The target is a helix-turn-helix transcriptional regulator from Sutterella wadsworthensis.

Target sequence: MTQTEHQQLKDYEFLRPAEAALYMRIGRTTLWRWAKERKSFPKPIKMGSTVTVFRRSELDAYLKSLEGERLAAS

Starting nanobody, numbered sequentially along the chain: EVQLVESGGGLVQPGGSLRLSCAASGVTSSNNDVGWFRQAPGKGREFVATHYIEGGGVRTNYADSVKGRFTISRDNAGNSVYLQMNSLRAEDTAVYYCLFLVRVGSGGEVYRAYWGQGTQVTVSS

The two are predicted to dock like this:
């Protein structure tokens, strides 16, 4: 096994909803609306209804996908 | 380096019980949110139970499908997490994973998620 395989967990950053909204430069209401209504929106880790975290890299990929759509439409 | 090791899985008959353990090393604080998830063949990973901190107090929550049958607990140091599973059913068959959400950075705005390797629970007659 390599040194990479000795890391049992990848070093991923996750954001609570308020931080995720701030990171994406959207309102918290918009964050929850997109998460509910858009199939392409990243699915968070949810522990019941009280702890929700979004993976930062998935938020980045989603934002990039929106930028690609804007450019293709212009 | 944070490492999580699950244990306690096995083969059990319907109605039986198992106790899962998740031992964490490399965690420097007990102020983390922890939980159990499971993944059955052909399905996505689903939430089972959580032991989390809210308002300075410890709280627990459970998926509806396991309420009254499963109990999450944590030792005094917070480095081990347990899932007591009673009245097991065939639909509880899955690989069970523990999760630690560990706060990083001085502001507490970013978390890292650490998953264990999984332990198989099989409920079959």
């Amino acid at each position: 096994m390599t040194q990479t395989e000795h890391q049992q967990l990848k070093d991923y950053e996750f954001l609570r909803p308020a931080e995720a909204a701030l990171y994406m430069r959207i309102g918290r209401t918009t964050l929850w609306r997109w998460a509910k209504e858009r199939k392409s929106f990243p699915k968070p880790i949810k522990m019941g209804s009280t702890v929700t975290v979004f993976r930062r890299s998935e938020l980045d990929a989603y934002l990039k996908s929106l930028e690609g759509e804007r450019l293709a439409a212009s | 380096e944070v490492q999580l090791v699950e244990s306690g899985g096995g083969l059990v008959q319907p109605g039986g019980s198992l106790r899962l353990s998740c031992a964490a090393s490399g965690v420097t604080s007990s102020n983390n949110d922890v939980g159990w998830f499971r993944q059955a063949p052909g399905k996505g990973r689903e939430f089972v139970a959580t032991h989390y901190i809210e308002g300075g107090g410890v709280r627990t929550n459970y998926a509806d499908s396991v309420k009254g049958r499963f109990t999450i607990s944590r030792d005094n140091a917070g480095n081990s997490v347990y899932l007591q599973m009673n009245s097991l059913r065939a639909e509880d068959t899955a690989v069970y994973y523990c999760l630690f959400l560990v706060r990083v950075g001085s502001g507490g705005e970013v978390y890292r998620a650490y998953w264990g390797q999984g332990t198989q629970v099989t409920v079959s007659s």

All structures and binding outcomes here are computed, and none has been tested by experiment.

## Variant 1: Gly35Pro

Gly35, in the binder's CDR1, just grazes the target's Met47. With proline here, predicted binding is much weaker, and the starting design remains the incumbent. The variant has no reliable placement on the target. Proline restricts the backbone and removes an amide hydrogen, which probably disturbs the strand running beside Met47.

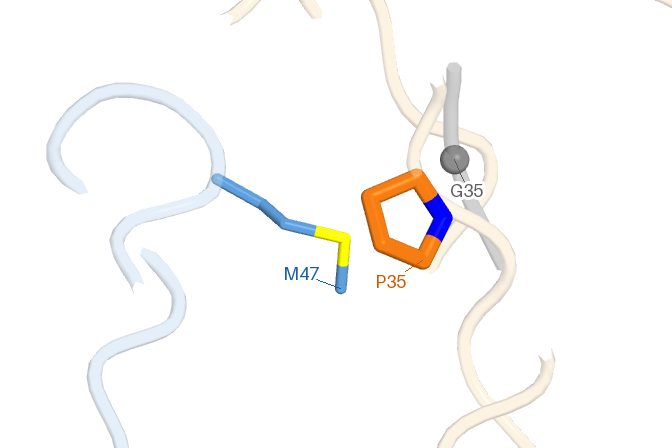
Gly35Pro near the target's Met47, with the old side chain gray, the new one orange and target residues blue. Dashes in these pictures mark polar contacts in a single prediction; a bond that most other predictions lack is treated as absent in the text.

## Variant 2: Val110Gly

In the binder's CDR3, Val110 rests against the target's Glu13 and Leu15. Changing it to glycine makes predicted binding stronger, and this variant becomes the incumbent. Gly110 only brushes the target's Tyr12 and Phe14, but its neighbours gain: the binder's Val104 and Glu109 now lie against Tyr12, and Glu109 also hydrogen-bonds to it. Losing the branched side chain seems to let the loop settle around that ring.

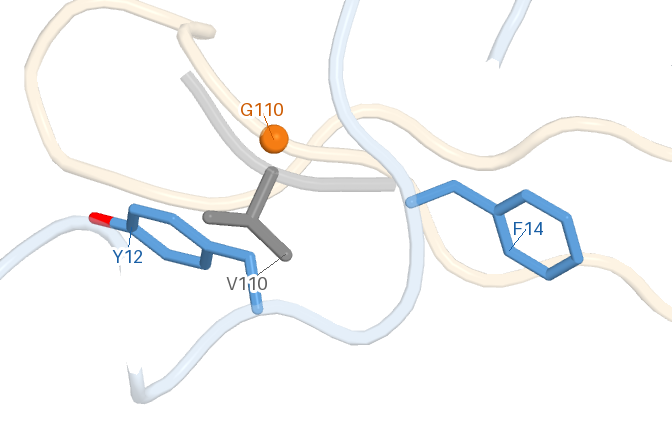
Val110Gly with the target's Tyr12 and Phe14.

## Variant 3: Tyr52Leu

The binder's Tyr52, in CDR2, lies against Thr50 and Val51 on a target strand. Leucine gives much weaker predicted binding and no dependable model of the complex, so tyrosine stays. Hydrophobic character alone appears insufficient, perhaps because leucine lacks the ring's reach and flat face.

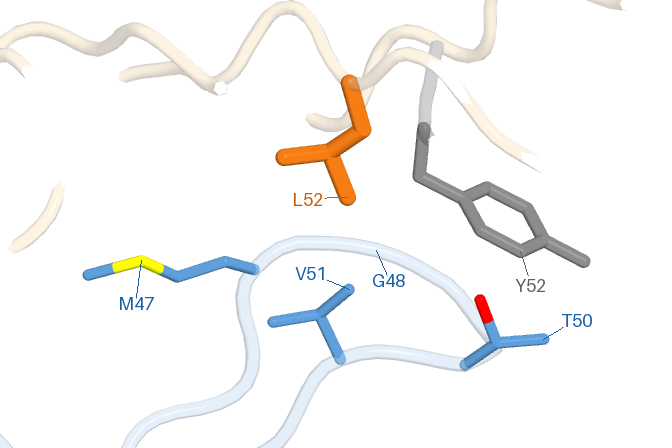
Tyr52Leu with the target's Met47, Gly48, Thr50 and Val51.

## Variant 4: Tyr52Asn

Asparagine now replaces the same binder tyrosine, next to the target's Thr50 and Val51. Predicted binding is again far weaker than the incumbent's, and the docking is uncertain. With neither a polar nor an aliphatic replacement serving, the large aromatic surface is probably what counts.

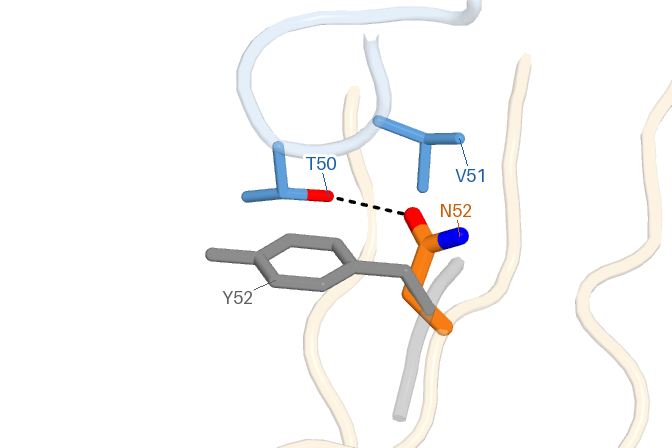
Tyr52Asn beside the target's Thr50 and Val51.

## Variant 5: Ser106Asp

Ser106, in the binder's CDR3, has only a glancing contact with the target's Tyr12. Aspartate leaves predicted binding essentially unchanged, and the incumbent keeps its serine. The new residue is just as peripheral to Tyr12, so its charge presumably faces solvent.

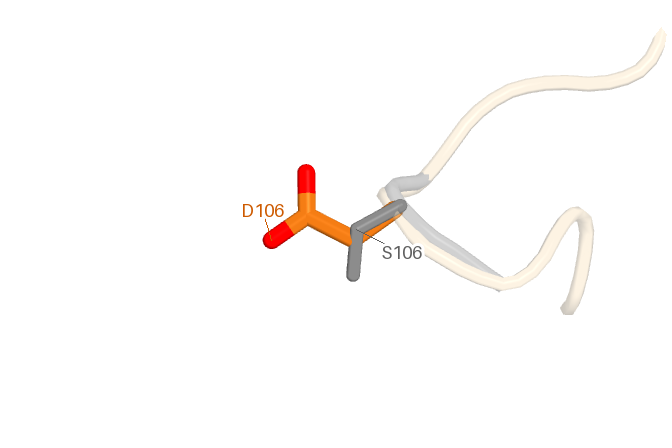
Ser106Asp, with no target residue close enough to be drawn.

## Variant 6: Glu109Pro

The binder's Glu109, also in CDR3, hydrogen-bonds to the target's Tyr12 and sits against both Tyr12 and Glu19. Predicted binding is weaker with proline, and the change is dropped. Pro109 keeps only the Glu19 contact, and the binder's Trp115 loses touch with the target's Ile45. Giving up Tyr12 is the likeliest cost, though a stiffer loop may contribute.

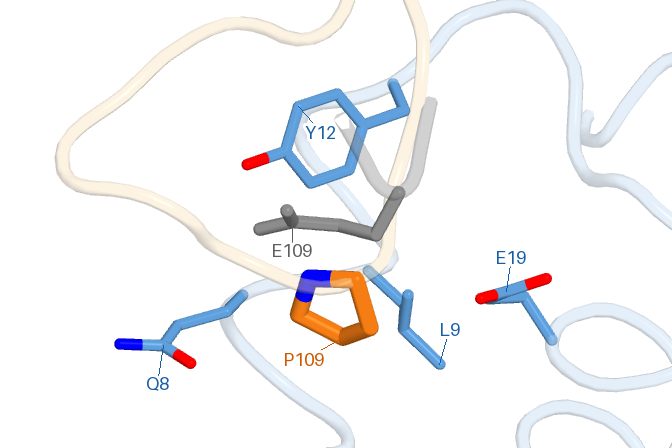
Glu109Pro with the target's Gln8, Leu9, Tyr12 and Glu19.

## Variant 7: Gly110Asn

Asparagine goes in at the binder's Gly110, which skims the target's Tyr12 and Phe14. The result is much weaker predicted binding, without a trustworthy pose, so glycine stays. Both side chains tried here fare worse than glycine, suggesting that the loop needs little bulk or extra backbone freedom. Why asparagine costs so much more than the original valine is unclear.

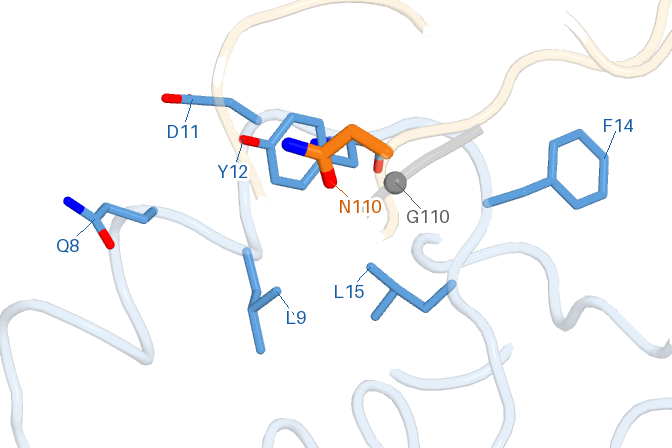
Gly110Asn among the target's Asp11, Tyr12, Phe14 and Leu15.

## Variant 8: Ala113Leu

Late in the binder's CDR3, Ala113 touches the target's Phe14 and makes a backbone hydrogen bond to Glu13. Leucine yields weaker predicted binding and is not kept. It still meets Phe14, but the hydrogen bond disappears, as does the contact between the binder's Trp115 and the target's Ile45. The extra bulk plausibly holds the backbone away from the target.

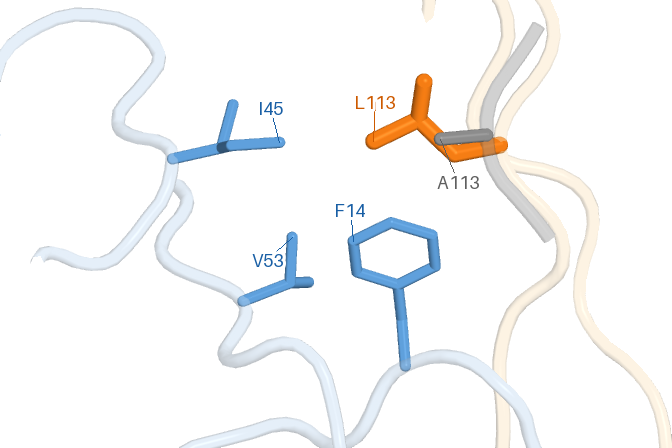
Ala113Leu with the target's Phe14, Ile45 and Val53.

## Variant 9: Leu101Gly

Leu101, early in the binder's CDR3, fits against Met47 and Val53 on the target's strands. Predicted binding is far weaker with glycine, and the incumbent stands. No convincing complex emerges, probably because the change removes a closely fitted side chain from a hydrophobic patch.

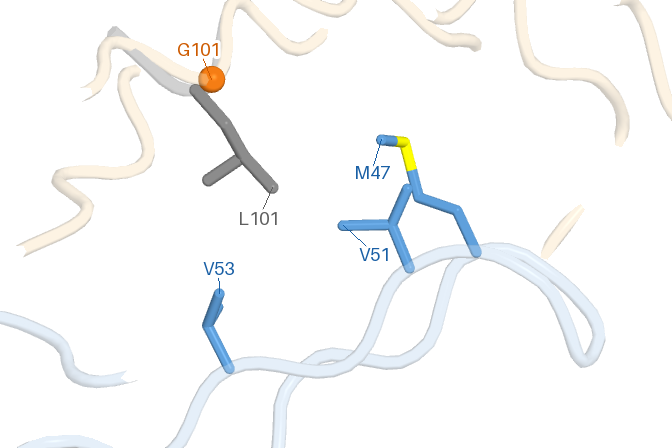
Leu101Gly with the target's Met47, Val51 and Val53.

## Variant 10: Val34Tyr

The binder's Val34, in CDR1, makes marginal contact with the target's Met47. Tyrosine makes predicted binding much weaker, leaving the pose unresolved, and is set aside. So slight a contact does not explain the loss. This position usually points into a nanobody's core, where a large ring could distort the fold.

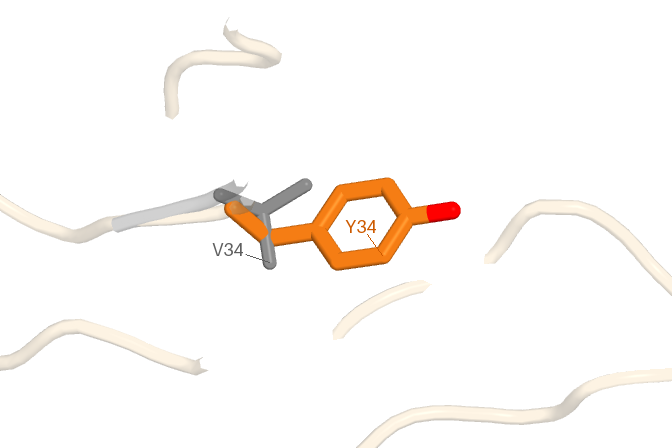
Val34Tyr, with no target residue within drawing range.

## Variant 11: Leu99Gly

At the base of the binder's CDR3, Leu99 presses against the target's Met47. Replacing it with glycine leaves predicted binding far weaker, so leucine is retained. The model cannot place this variant with confidence. Leu99 is one of several binder residues around the methionine, and removing its side chain likely opens a gap in that enclosure.

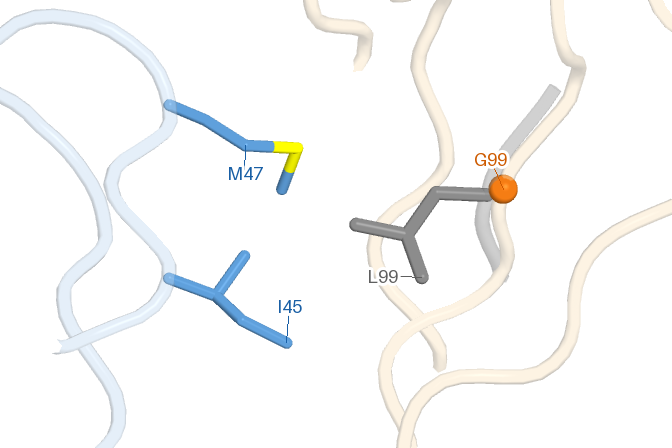
Leu99Gly with the target's Ile45 and Met47.

## Variant 12: Thr50Ile

The binder's own Thr50, in CDR2, also touches the target's Met47. Isoleucine brings much weaker predicted binding and no credible pose, and the incumbent is unchanged. A more hydrophobic residue might seem to suit methionine, but the space may be too tight for it, or the threonine hydroxyl may support the binder's structure.

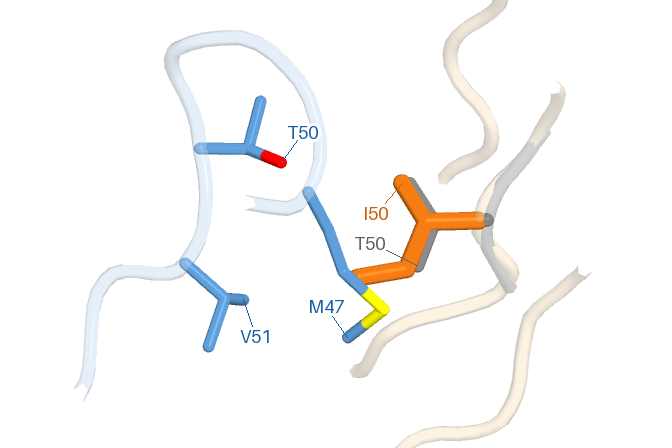
The binder's Thr50Ile change with the target's Met47, Thr50 and Val51.

## Variant 13: Tyr111Val

Tyr111, in the binder's CDR3, forms a backbone-to-backbone hydrogen bond with the target's Phe14, hydrogen-bonds to Arg16, and leans on Arg16 and Val53. With valine, predicted binding is stronger, and this variant takes over as the incumbent, carrying Gly110 with it.

Val111 loses the hydrogen bond to Arg16 but keeps the other contacts and now also nestles against Phe14. The binder's Glu109 gains a contact with the target's Leu9. A compact, beta-branched residue probably suits this strand-like pairing and lets the loop sit closer. The binder's Trp115 leaves the target's Ile45 here too, so that contact looks dispensable.

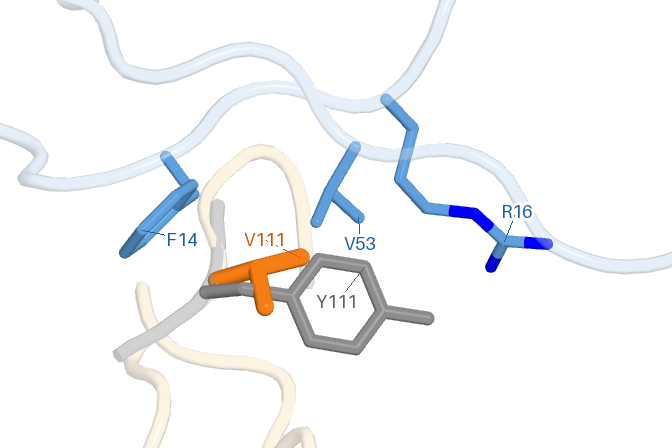
Tyr111Val with the target's Phe14, Arg16 and Val53.

## Variant 14: Asp33Ala

The binder's Asp33, in CDR1, forms a salt bridge with the target's Arg16 in the starting design, but in the incumbent it merely grazes Met47 and Val51. Alanine makes predicted binding much weaker, with no reliable docking, and aspartate stays. Those faint contacts cannot account for this. The carboxylate may instead organize the binder's loops or offset nearby positive charge.

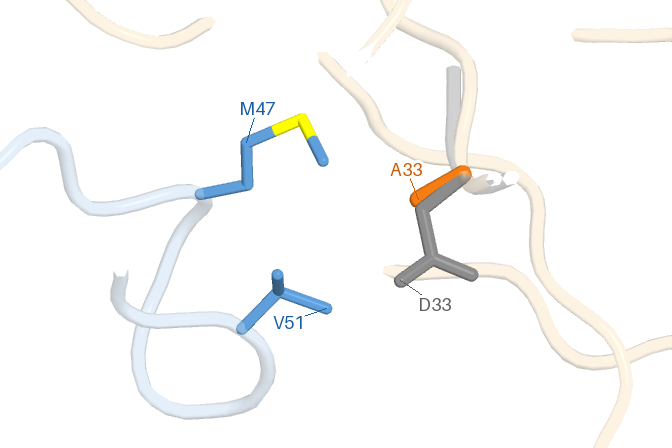
Asp33Ala near the target's Met47 and Val51.

## Variant 15: Asp33Glu

Glutamate keeps the charge of the binder's Asp33, at the fringe of the target's Met47 and Val51, while adding a methylene. Predicted binding is far weaker and the pose uncertain, so the incumbent holds. Charge alone is evidently not enough, and the exact position of the short carboxylate probably matters.

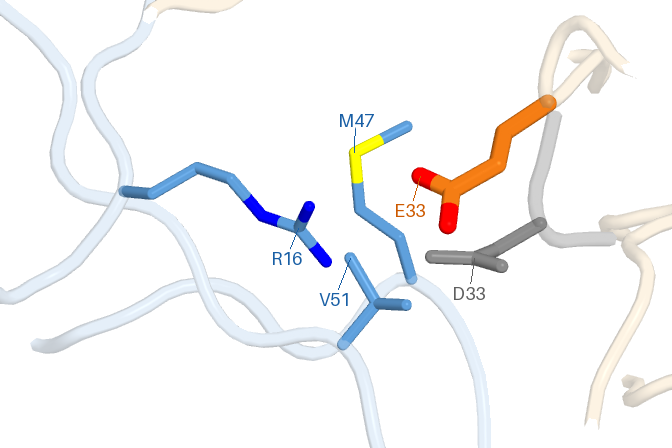
Asp33Glu with the target's Arg16, Met47 and Val51.

## Variant 16: Gly105Ile

Gly105, in the middle of the binder's CDR3, lightly touches the target's Tyr12. Predicted binding becomes much weaker with isoleucine, and the change is discarded. The complex has no well-defined arrangement. Glycine may permit a turn here that residues with side chains adopt poorly.

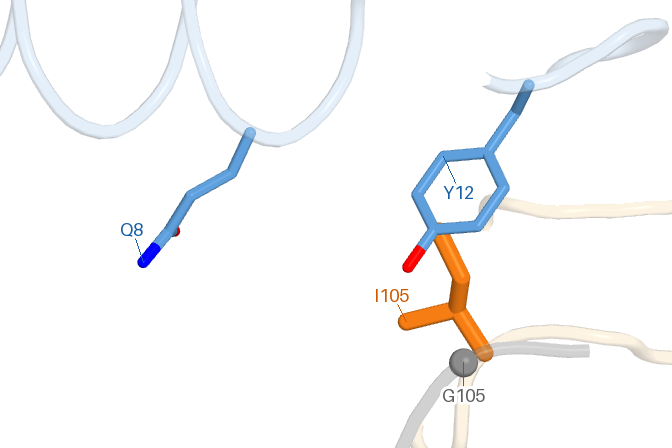
Gly105Ile near the target's Gln8 and Tyr12.

## Variant 17: Gly105Leu

Leucine, which has no beta branch, replaces the same binder glycine at the edge of the target's Tyr12. It too gives far weaker predicted binding and an unreliable pose, so glycine remains. Beta branching is therefore unlikely to be the whole difficulty.

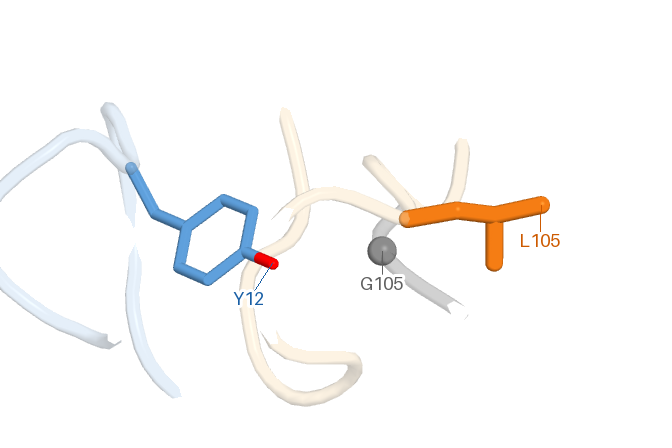
Gly105Leu beside the target's Tyr12.

## Variant 18: Leu101Ile

The binder's Leu101, set against the target's Met47 and Val53, changes to its isomer isoleucine. Predicted binding is much weaker, no secure pose is found, and leucine stays. Since size and hydrophobicity are preserved, this result and the glycine variant together suggest that the patch needs leucine's particular shape.

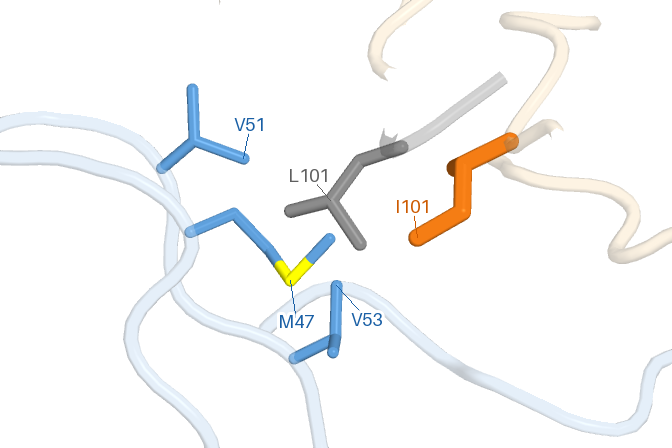
Leu101Ile with the target's Met47, Val51 and Val53.

## Variant 19: Gly105Asn

Asparagine, smaller than leucine and polar, replaces the binder's Gly105 where it skirts the target's Tyr12. The incumbent stands, as predicted binding is far weaker and the placement doubtful. Asparagine can often stand in for glycine in turns, so this site may lack room for a side chain as well as needing flexibility.

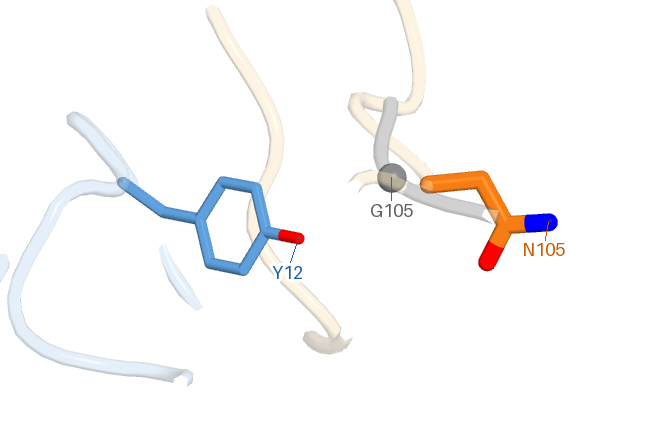
Gly105Asn beside the target's Tyr12.

## What the target wants

The best design is variant 13, which carries Val110Gly and Tyr111Val. Its predicted binding is much stronger than the starting design's, and its interface is modelled with confidence.

Final sequence: EVQLVESGGGLVQPGGSLRLSCAASGVTSSNNDVGWFRQAPGKGREFVATHYIEGGGVRTNYADSVKGRFTISRDNAGNSVYLQMNSLRAEDTAVYYCLFLVRVGSGGEGVRAYWGQGTQVTVSS

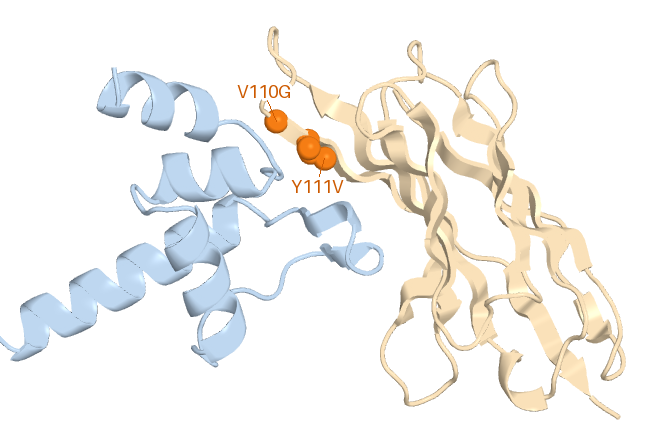
The final complex, with the target pale blue, the binder pale orange and the side chains that differ from the start as orange spheres.

The predictions favor a close, largely hydrophobic fit around the target's Met47, supplied by the binder's framework residues Phe37 and Phe47 together with Thr50, Leu99 and Leu101. Leu101 also reaches the target's Val53, and the binder's aromatic Tyr52 covers the target's Thr50 and Val51.

Along the target's loop from Tyr12 to Arg16, they favor small side chains and close backbone contact. The binder's Val111 and Ala113 hydrogen-bond through the backbone to the target's Phe14 and Glu13, respectively. The binder's Val104 and Glu109 hold the target's Tyr12, apparently helped by glycines at 105 and 110.

They argue against removing or reshaping the side chains around the target's Met47, putting proline at binder position 35 or 109, and adding bulk at 34, 105, 110 or 113. Light contact does not make a position free to change: the binder's Ser106 tolerates aspartate, but Asp33 accepts neither alanine nor even glutamate.